The target was a rubrerythrin diiron-binding domain-containing protein from Clostridia.

Target sequence: MNALEFAVKMELEGEQYYREQAEINKDTSLHTVFQMLADDERMHAKILEQKAKKLDYTLEPNETLATAKHVFSNKDSVKSEIKVIPGQIDVYRAALENERESINLYEKYASEATDDEARILFNYLIQQEKEHYSIIDELVTLLSHSEEWVENAEFGVRKDY

Starting minibinder sequence: NKDNETTAKSFIFFYGKFAAMAAFIIEMSGGNPSKSEQKDVERYQRKAATVLKDLKKFLRAVQ

The predicted pose of the binder on its target:
């Protein structure tokens, strides 16, 4: 399996996570946010697969961050709608760490790329993952305002995944 | 229950992502990672192991 196929796997695992989050939030304004995050991850997997096969691909801007910012601007609605399941903040913190490490990984290989096409692709993915990080960071912040449900923060990740 | 399954699946997905990050570095190096790359591989493997530990802690806590 070549390196790009592992990057495809990384993005497909991210898609599956965001699809599950969209399902548990299917009746809330977060549904659209998680669906768009999942769609972004699926698009990233497809682009990486096309590059691995030496096929053509396009790097499209998307509306995911703008949509998330709009949803988050209505904080009272988000807080009242958000589905809190056991261990959810620990999983969001794992997601946040994972987005951060995706940025680090892609930054390393953008800086080492010897052709312009690869450099452009990894720079696009870096920007995408930075936007995803910002979205998950805001979700963690919104959930962390309630001290009484934060008891589950002792299950796992604090910041040192 | 379904909520607990969703959380458990999520930990499994992040385990898979961190493991794939380590594998990505190994393949980008042609199976011969530099000293710096080997440190990153070990770091991602530790993050994957931590996720697995947290999954086990979660499963024990919800029974």
């Amino acid at each position: 399996m070549n390196a790009l196929e592992f990057a495809v796997k990384m993005e497909l695992e991210g898609e599956q996570y965001y699809r599950e989050q969209a399902e548990i939030n299917k009746d809330t304004s977060l549904h659209t946010v998680f669906q768009m995050l999942a769609d972004d991850e699926r698009m990233h997997a497809k682009i990486l697969e096309q590059k691995a096969k030496k096929l053509d691909y396009t790097l499209e801007p998307n509306e995911t961050l703008a949509t998330a910012k709009h949803v988050f601007s209505n904080k009272d609605s988000v807080k009242s709608e958000i589905k809190v399941i056991p261990g959810q903040i620990d999983v969001y913190r794992a997601a946040l760490e994972n987005e951060r490490e995706s940025i680090n990984l892609y930054e390393k290989y953008a800086s080492e790329a010897t052709d312009d096409e690869a450099r452009i692709l990894f720079n696009y993915l870096i920007q995408q993952e930075k936007e995803h990080y910002s979205i998950i960071d805001e979700l963690v912040t919104l959930l962390s305002h309630s001290e009484e449900w934060v008891e589950n923060a002792e299950f796992g990740v604090r910041k040192d995944y | 229950n379904k909520d607990n399954e969703t959380t458990a699946k999520s930990f499994i997905f992040f385990y898979g992502k961190f493991a794939a990050m380590a594998a990505f570095i190994i393949e980008m190096s042609g199976g011969n990672p530099s000293k710096s790359e080997q440190k990153d591989v070990e770091r991602y493997q530790r993050k994957a192991a931590t996720v697995l530990k947290d999954l086990k802690k979660f499963l024990r806590a919800v029974q």

Every structure and binding outcome described here was predicted computationally rather than measured.

The first variant carried F18V in helix 1 of the binder, where F18 lay against target residues E97, N98 and E101. Predicted affinity stayed about the same, and the starting design remained the running best. V18 only grazed target N98, and binder K17 lost its hydrogen bond to that residue. The aromatic ring therefore seemed dispensable, at least with another nonpolar side chain in its place.

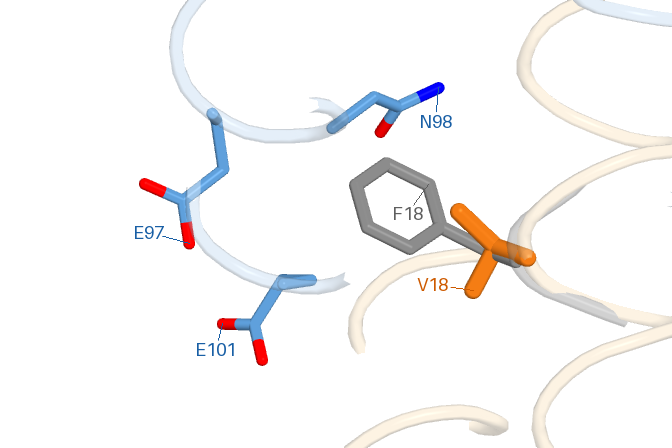
F18V beside target E97, N98 and E101, with the old side chain in gray, the new one in orange and target residues in blue. These views use one predicted model apiece and draw its polar contacts as dashes; some don't hold up in repeat predictions, and the text doesn't count them.

In helix 2, E37G removed a binder glutamate that sat near the similarly charged target E112. With this edit, the binder was expected to bind about as strongly as before, and E37 was retained. G37 made only marginal contact with target K108. Any repulsion relieved may have been small, or offset by the low helix propensity of glycine.

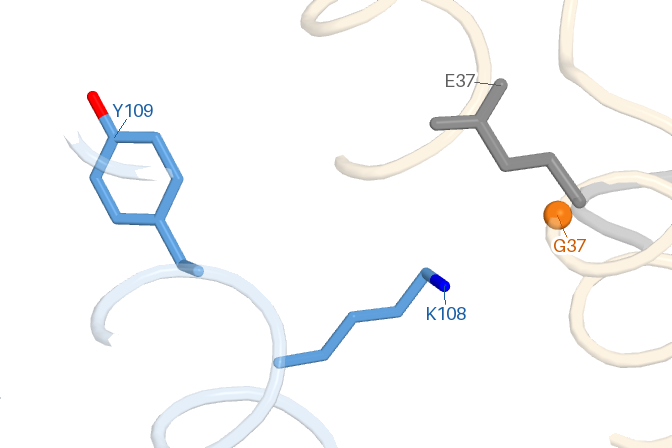
E37G with target K108 and Y109.

F13L changed a helix 1 phenylalanine that rested on target E13, Q16 and Y17. Modelled binding improved over the running best, and the edit was carried forward. L13 kept the same partners, while binder K17 gained hydrogen bonds to target E13 and the backbone of target M10, and binder F11 reached target D90. The smaller leucine may have preserved the nonpolar packing while letting its neighbors settle against the target.

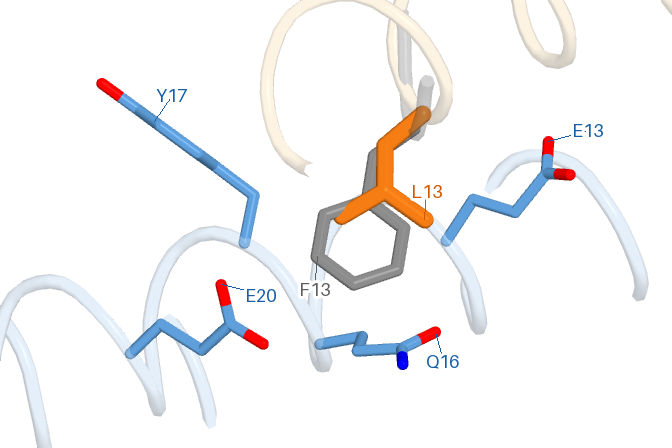
F13L among target E13, Q16, Y17 and E20.

E27D shortened a helix 1 glutamate that contacted M1, N2, A3 and F6 at the target's amino terminus. The variant was predicted to perform worse than the running best and was set aside. D27 barely reached target M1, and binder T7 and E37 lost contacts elsewhere. Since the charge was unchanged, the likely cost was the packing that the longer side chain had supplied in this design.

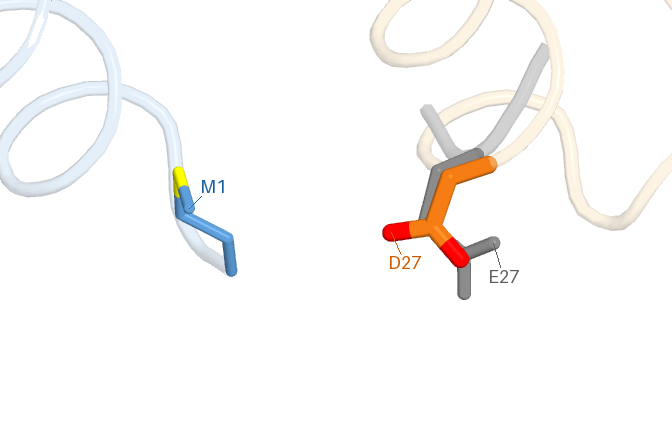
E27D near target M1, with the previous binder superimposed on the new pose.

D54N replaced an acid with its amide at a helix 2 position that had no consistent contact with the target. Versus the running best, this variant was computed to be a far weaker binder, so D54 stayed. N54 lay against target D90, while binder T7 parted from target P86 and G87 and binder K17 lost its hydrogen bond to the target M10 backbone. The local contacts did not explain so large a loss, as removing a negative charge near an aspartate would ordinarily seem harmless.

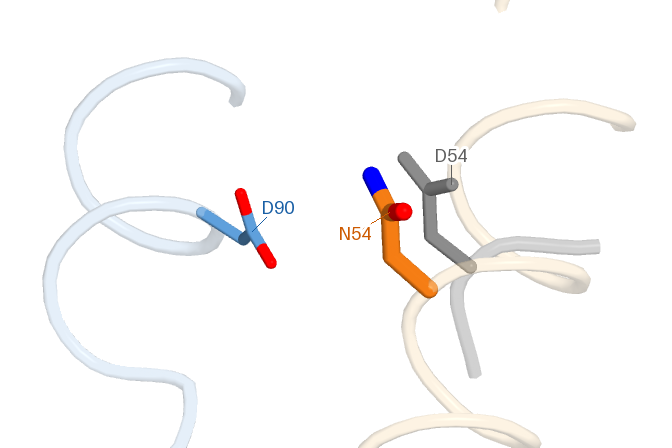
D54N opposite target D90.

K17R altered a helix 1 lysine that touched target M10, E13, G14 and N98 and was hydrogen bonded to the M10 backbone and to N98. Predicted affinity went down, and the lysine was kept. R17 preserved those interactions and added a salt bridge to target E41 and a hydrogen bond to target S102, although binder T7 lost contacts. The bulkier guanidinium group may have been harder to accommodate or desolvate here, outweighing its added bonds.

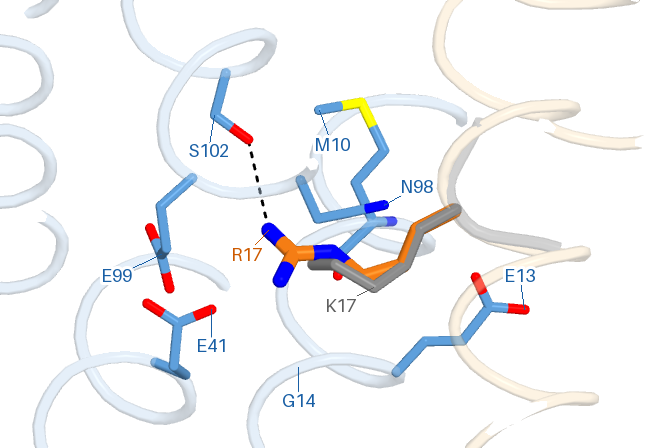
K17R surrounded by target M10, E13, G14, E41, N98, E99 and S102.

F58W enlarged a helix 2 ring that sat against P86 and G87 in a target loop. So edited, the binder was expected to bind less strongly, and the running best was unchanged. W58 formed a hydrogen bond to the target P86 backbone but did not reproduce the packing, and binder T7 lost its hold on the same loop. Phenylalanine probably fitted this surface in a way that a polar bond could not replace.

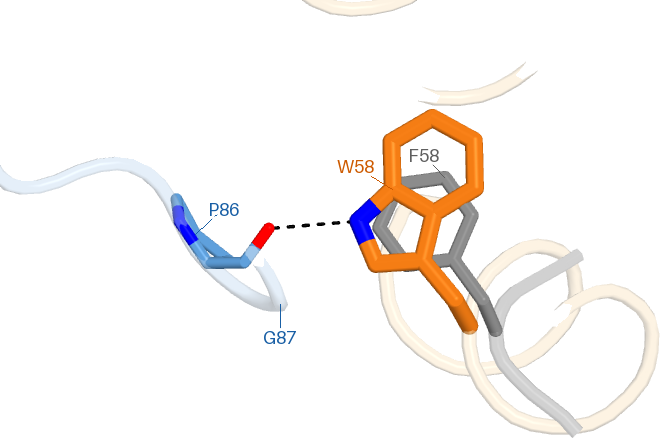
F58W at target P86 and G87.

K47S truncated a helix 2 lysine that lay along target E97 and E101 and formed salt bridges with both. Modelled binding deteriorated sharply versus the running best, and the edit was dropped. S47 scarcely contacted target E97, and new contacts from binder I25, E37 and R43 did not compensate. This acidic patch appeared to need a side chain with reach and positive charge, neither of which serine offers.

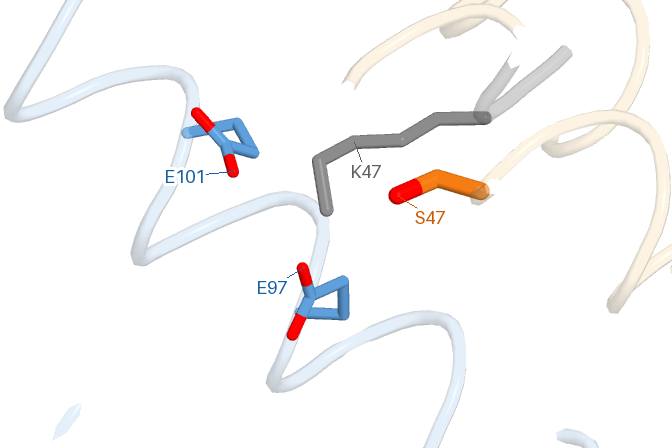
K47S facing target E97 and E101.

A20W placed a large aromatic group in helix 1, where the alanine had touched target M10. Against the target, the variant performed worse than the running best in the prediction, and A20 was retained. W20 spread over target F6, K9 and M10 and hydrogen bonded to target E13, but binder K17, T7 and E37 each lost hydrogen bonding. The indole may have made its own contacts at the expense of the fit of the surrounding helices.

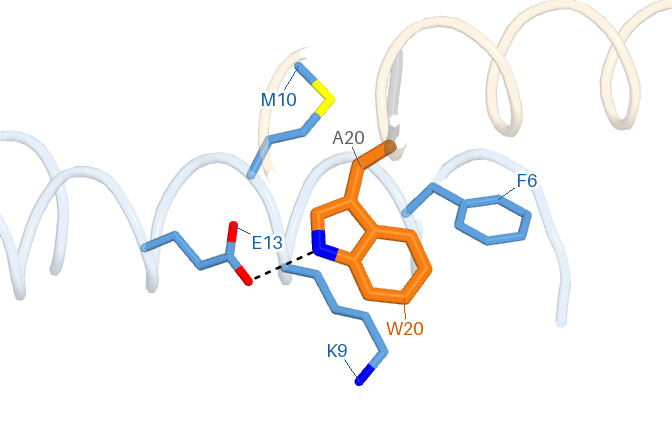
A20W with target F6, K9, M10 and E13.

Y44N changed a helix 2 tyrosine that rested on target E101 and hydrogen bonded to its side chain and backbone. This variant was predicted to be the stronger binder and became the running best, now carrying F13L and Y44N. N44 kept the packing and the side-chain bond to target E101. Binder K17 gained a salt bridge to target E13, and binder F11 and M21 reached target G87 and F6, respectively. A compact polar residue may have let the binder seat better. Binder T7 lost its contacts with target P86 and G87 here too, suggesting that their loss alone did not account for the earlier declines.

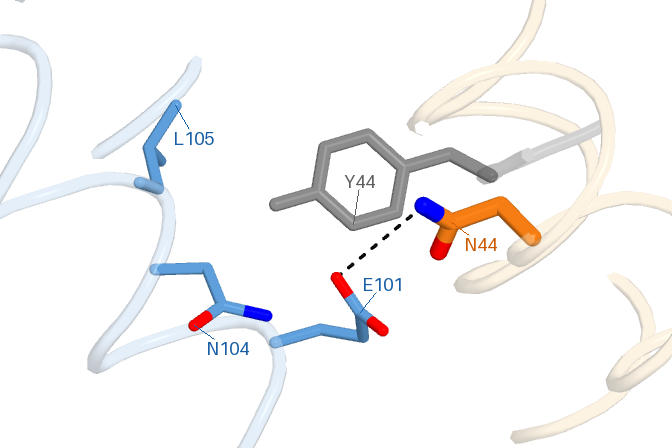
Y44N beside target E101, N104 and L105.

F18S put a small polar residue in place of the helix 1 ring that still covered target E97, N98 and E101. Predicted affinity fell steeply, and F18 was kept. S18 had no lasting contact with the target, and binder M21 came away from target E101. Given that valine had been tolerated in the starting design, the position seemed to need nonpolar bulk more than aromaticity, possibly to support neighboring side chains.

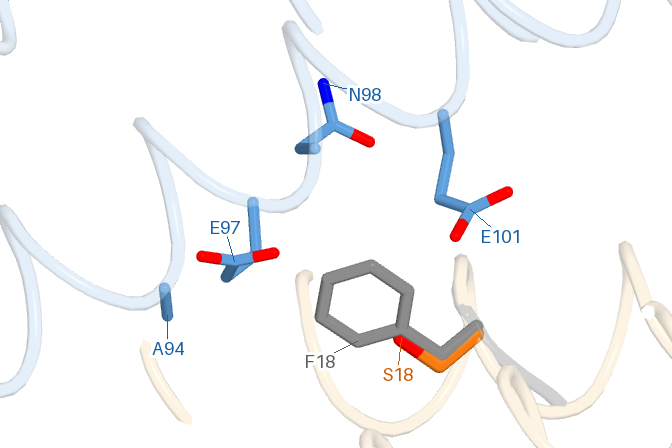
F18S with target A94, E97, N98 and E101.

K47R exchanged one basic residue for another at the helix 2 position salt bridged to target E97 and E101. The edited binder was expected to bind about as strongly as the running best, which stayed in place. R47 maintained the salt bridges and added a hydrogen bond to the target E97 backbone, while binder F18 reached target A94. Together with K47S, this suggested that a long cationic side chain mattered more than the choice between lysine and arginine.

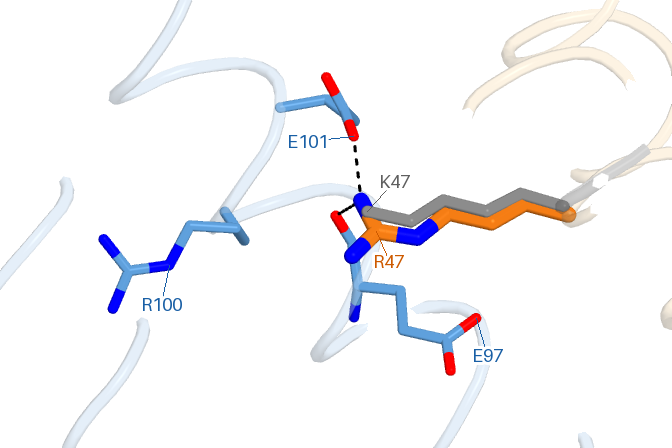
K47R next to target E97, R100 and E101.

Near the start of helix 1, D3Y replaced an aspartate that formed a salt bridge with target K83 and leaned on target I85. Modelled binding held steady, and the edit was not adopted. Y3 contacted target I24, K83 and I85 and hydrogen bonded to K83, and binder T7 regained contact with target G87. The broader packing may have roughly balanced the lost charge pair.

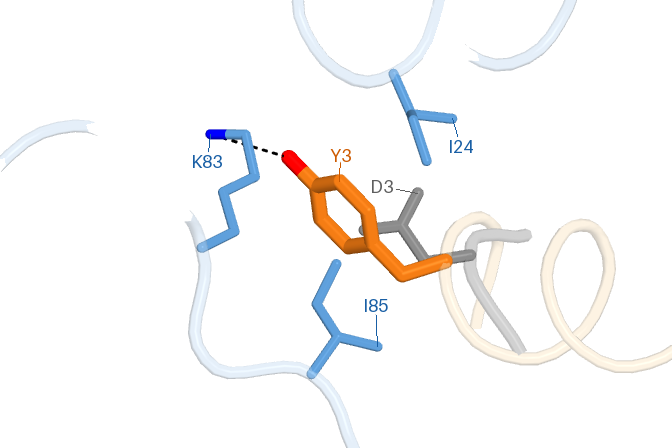
D3Y among target I24, K83 and I85.

E37D shortened a helix 2 glutamate that, in the running best, formed a salt bridge with target K108. The variant was predicted to perform on par with that design, so E37 stayed. D37 made the same salt bridge. Because glycine had also been neutral earlier, this position probably contributed little to binding.

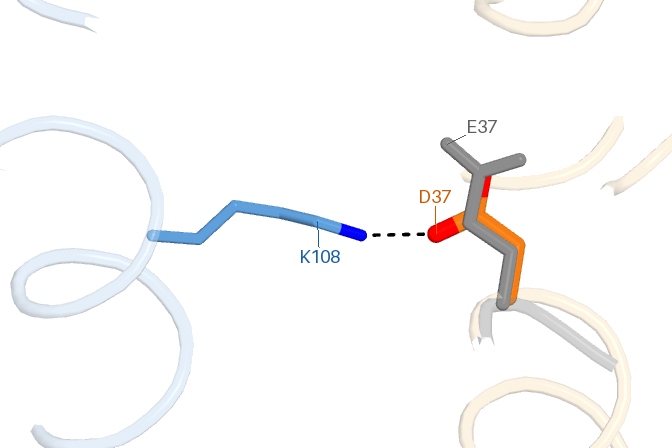
E37D opposite target K108.

F58E introduced an acid in helix 2 where the phenylalanine lay against target P86. Versus the running best, the variant was computed to be the weaker binder and was not kept. E58 only brushed target P86 and G87. Binder T7 returned to that loop, but the salt bridges from binder D3 to target K83 and from binder K17 to target E13 were lost. As with tryptophan, the likely cost was the loss of phenylalanine's nonpolar fit against the proline.

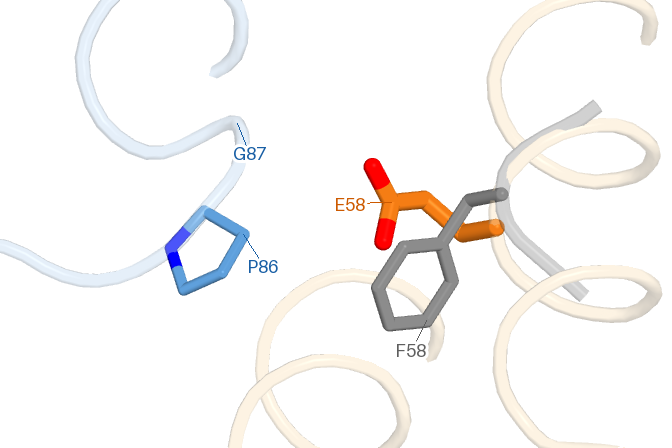
F58E at target P86 and G87, with the previous binder superimposed on the new pose.

F11H substituted a more polar ring for a helix 1 phenylalanine that contacted target G87, D90 and V91. Predicted affinity was essentially unchanged, and F11 was retained. H11 touched only target V91, which suggested that the contacts with G87 and D90 added little as long as the valine remained covered.

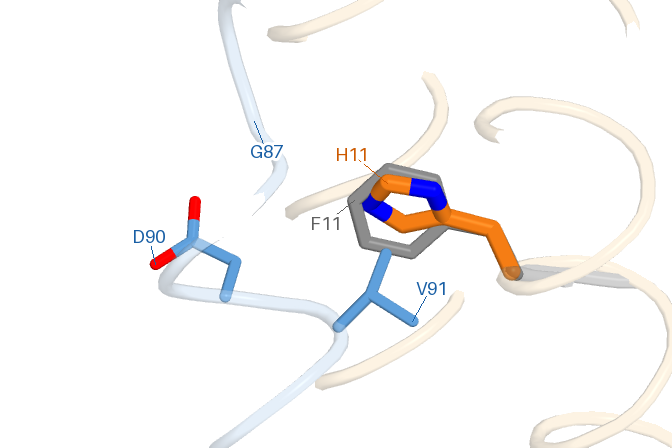
F11H with target G87, D90 and V91.

E27D was then applied to the design containing Y44N, in which this helix 1 glutamate made only a hydrogen bond to the backbone of target M1. With the edit, the binder was expected to bind about as strongly, and the running best did not change. D27 had no persistent target contact. The same edit had lowered predicted affinity earlier, perhaps because E27 then had packing against the target's amino terminus to lose.

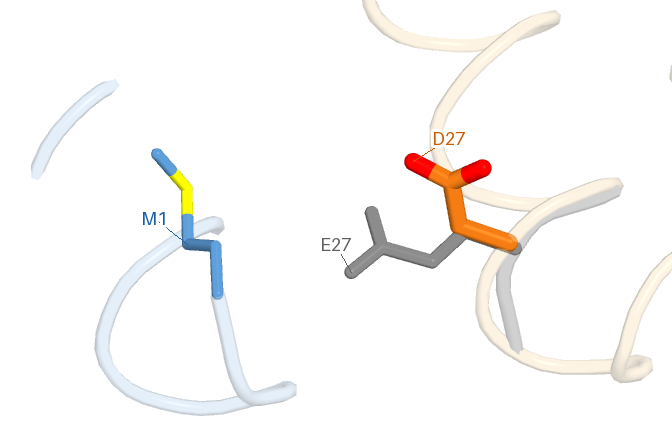
E27D beside target M1.

The best design overall carried F13L and Y44N. It was predicted to bind far better than the starting design, and its interface was modelled with confidence.

Final sequence: NKDNETTAKSFILFYGKFAAMAAFIIEMSGGNPSKSEQKDVERNQRKAATVLKDLKKFLRAVQ

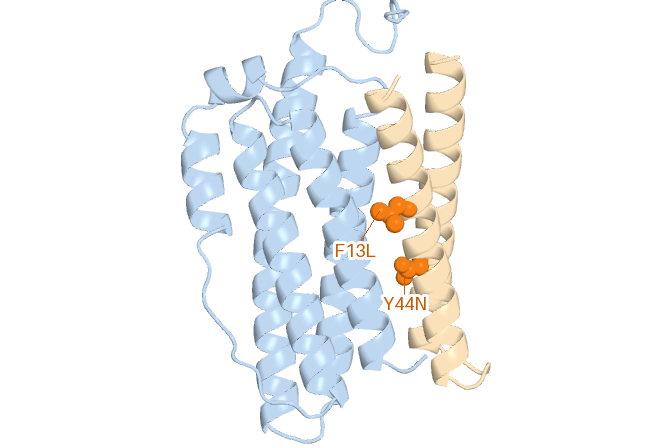
The whole final complex, with the target in pale blue, the binder in pale orange and the side chains changed by F13L and Y44N as orange spheres.

Overall, the predictions favored a binder whose first helix presented a largely nonpolar face to the target. Position 13 did better with leucine than phenylalanine against target E13 and Y17, and position 18 needed hydrophobic bulk near target N98. Binder F14 lay on target Y17, V91, A94, A95 and N98, and binder M21 and F24 met target F6, although these positions were never varied. Within this face, lysine was preferred to arginine at position 17, and alanine to tryptophan at position 20.

On helix 2, the predictions favored lysine or arginine at position 47 to pair with target E97 and E101, a compact asparagine at 44 beside target E101, and phenylalanine at 58 against target P86. They also strongly preferred aspartate to asparagine at 54, for unclear reasons. Binder positions 3, 11 and 37 tolerated the edits tried, while glutamate was the safer choice at 27. The edits to avoid most were serine at 18 or 47 and asparagine at 54, followed by an acid at 58 and larger side chains at 17, 20 or 58, where new hydrogen bonds came with weaker predicted binding.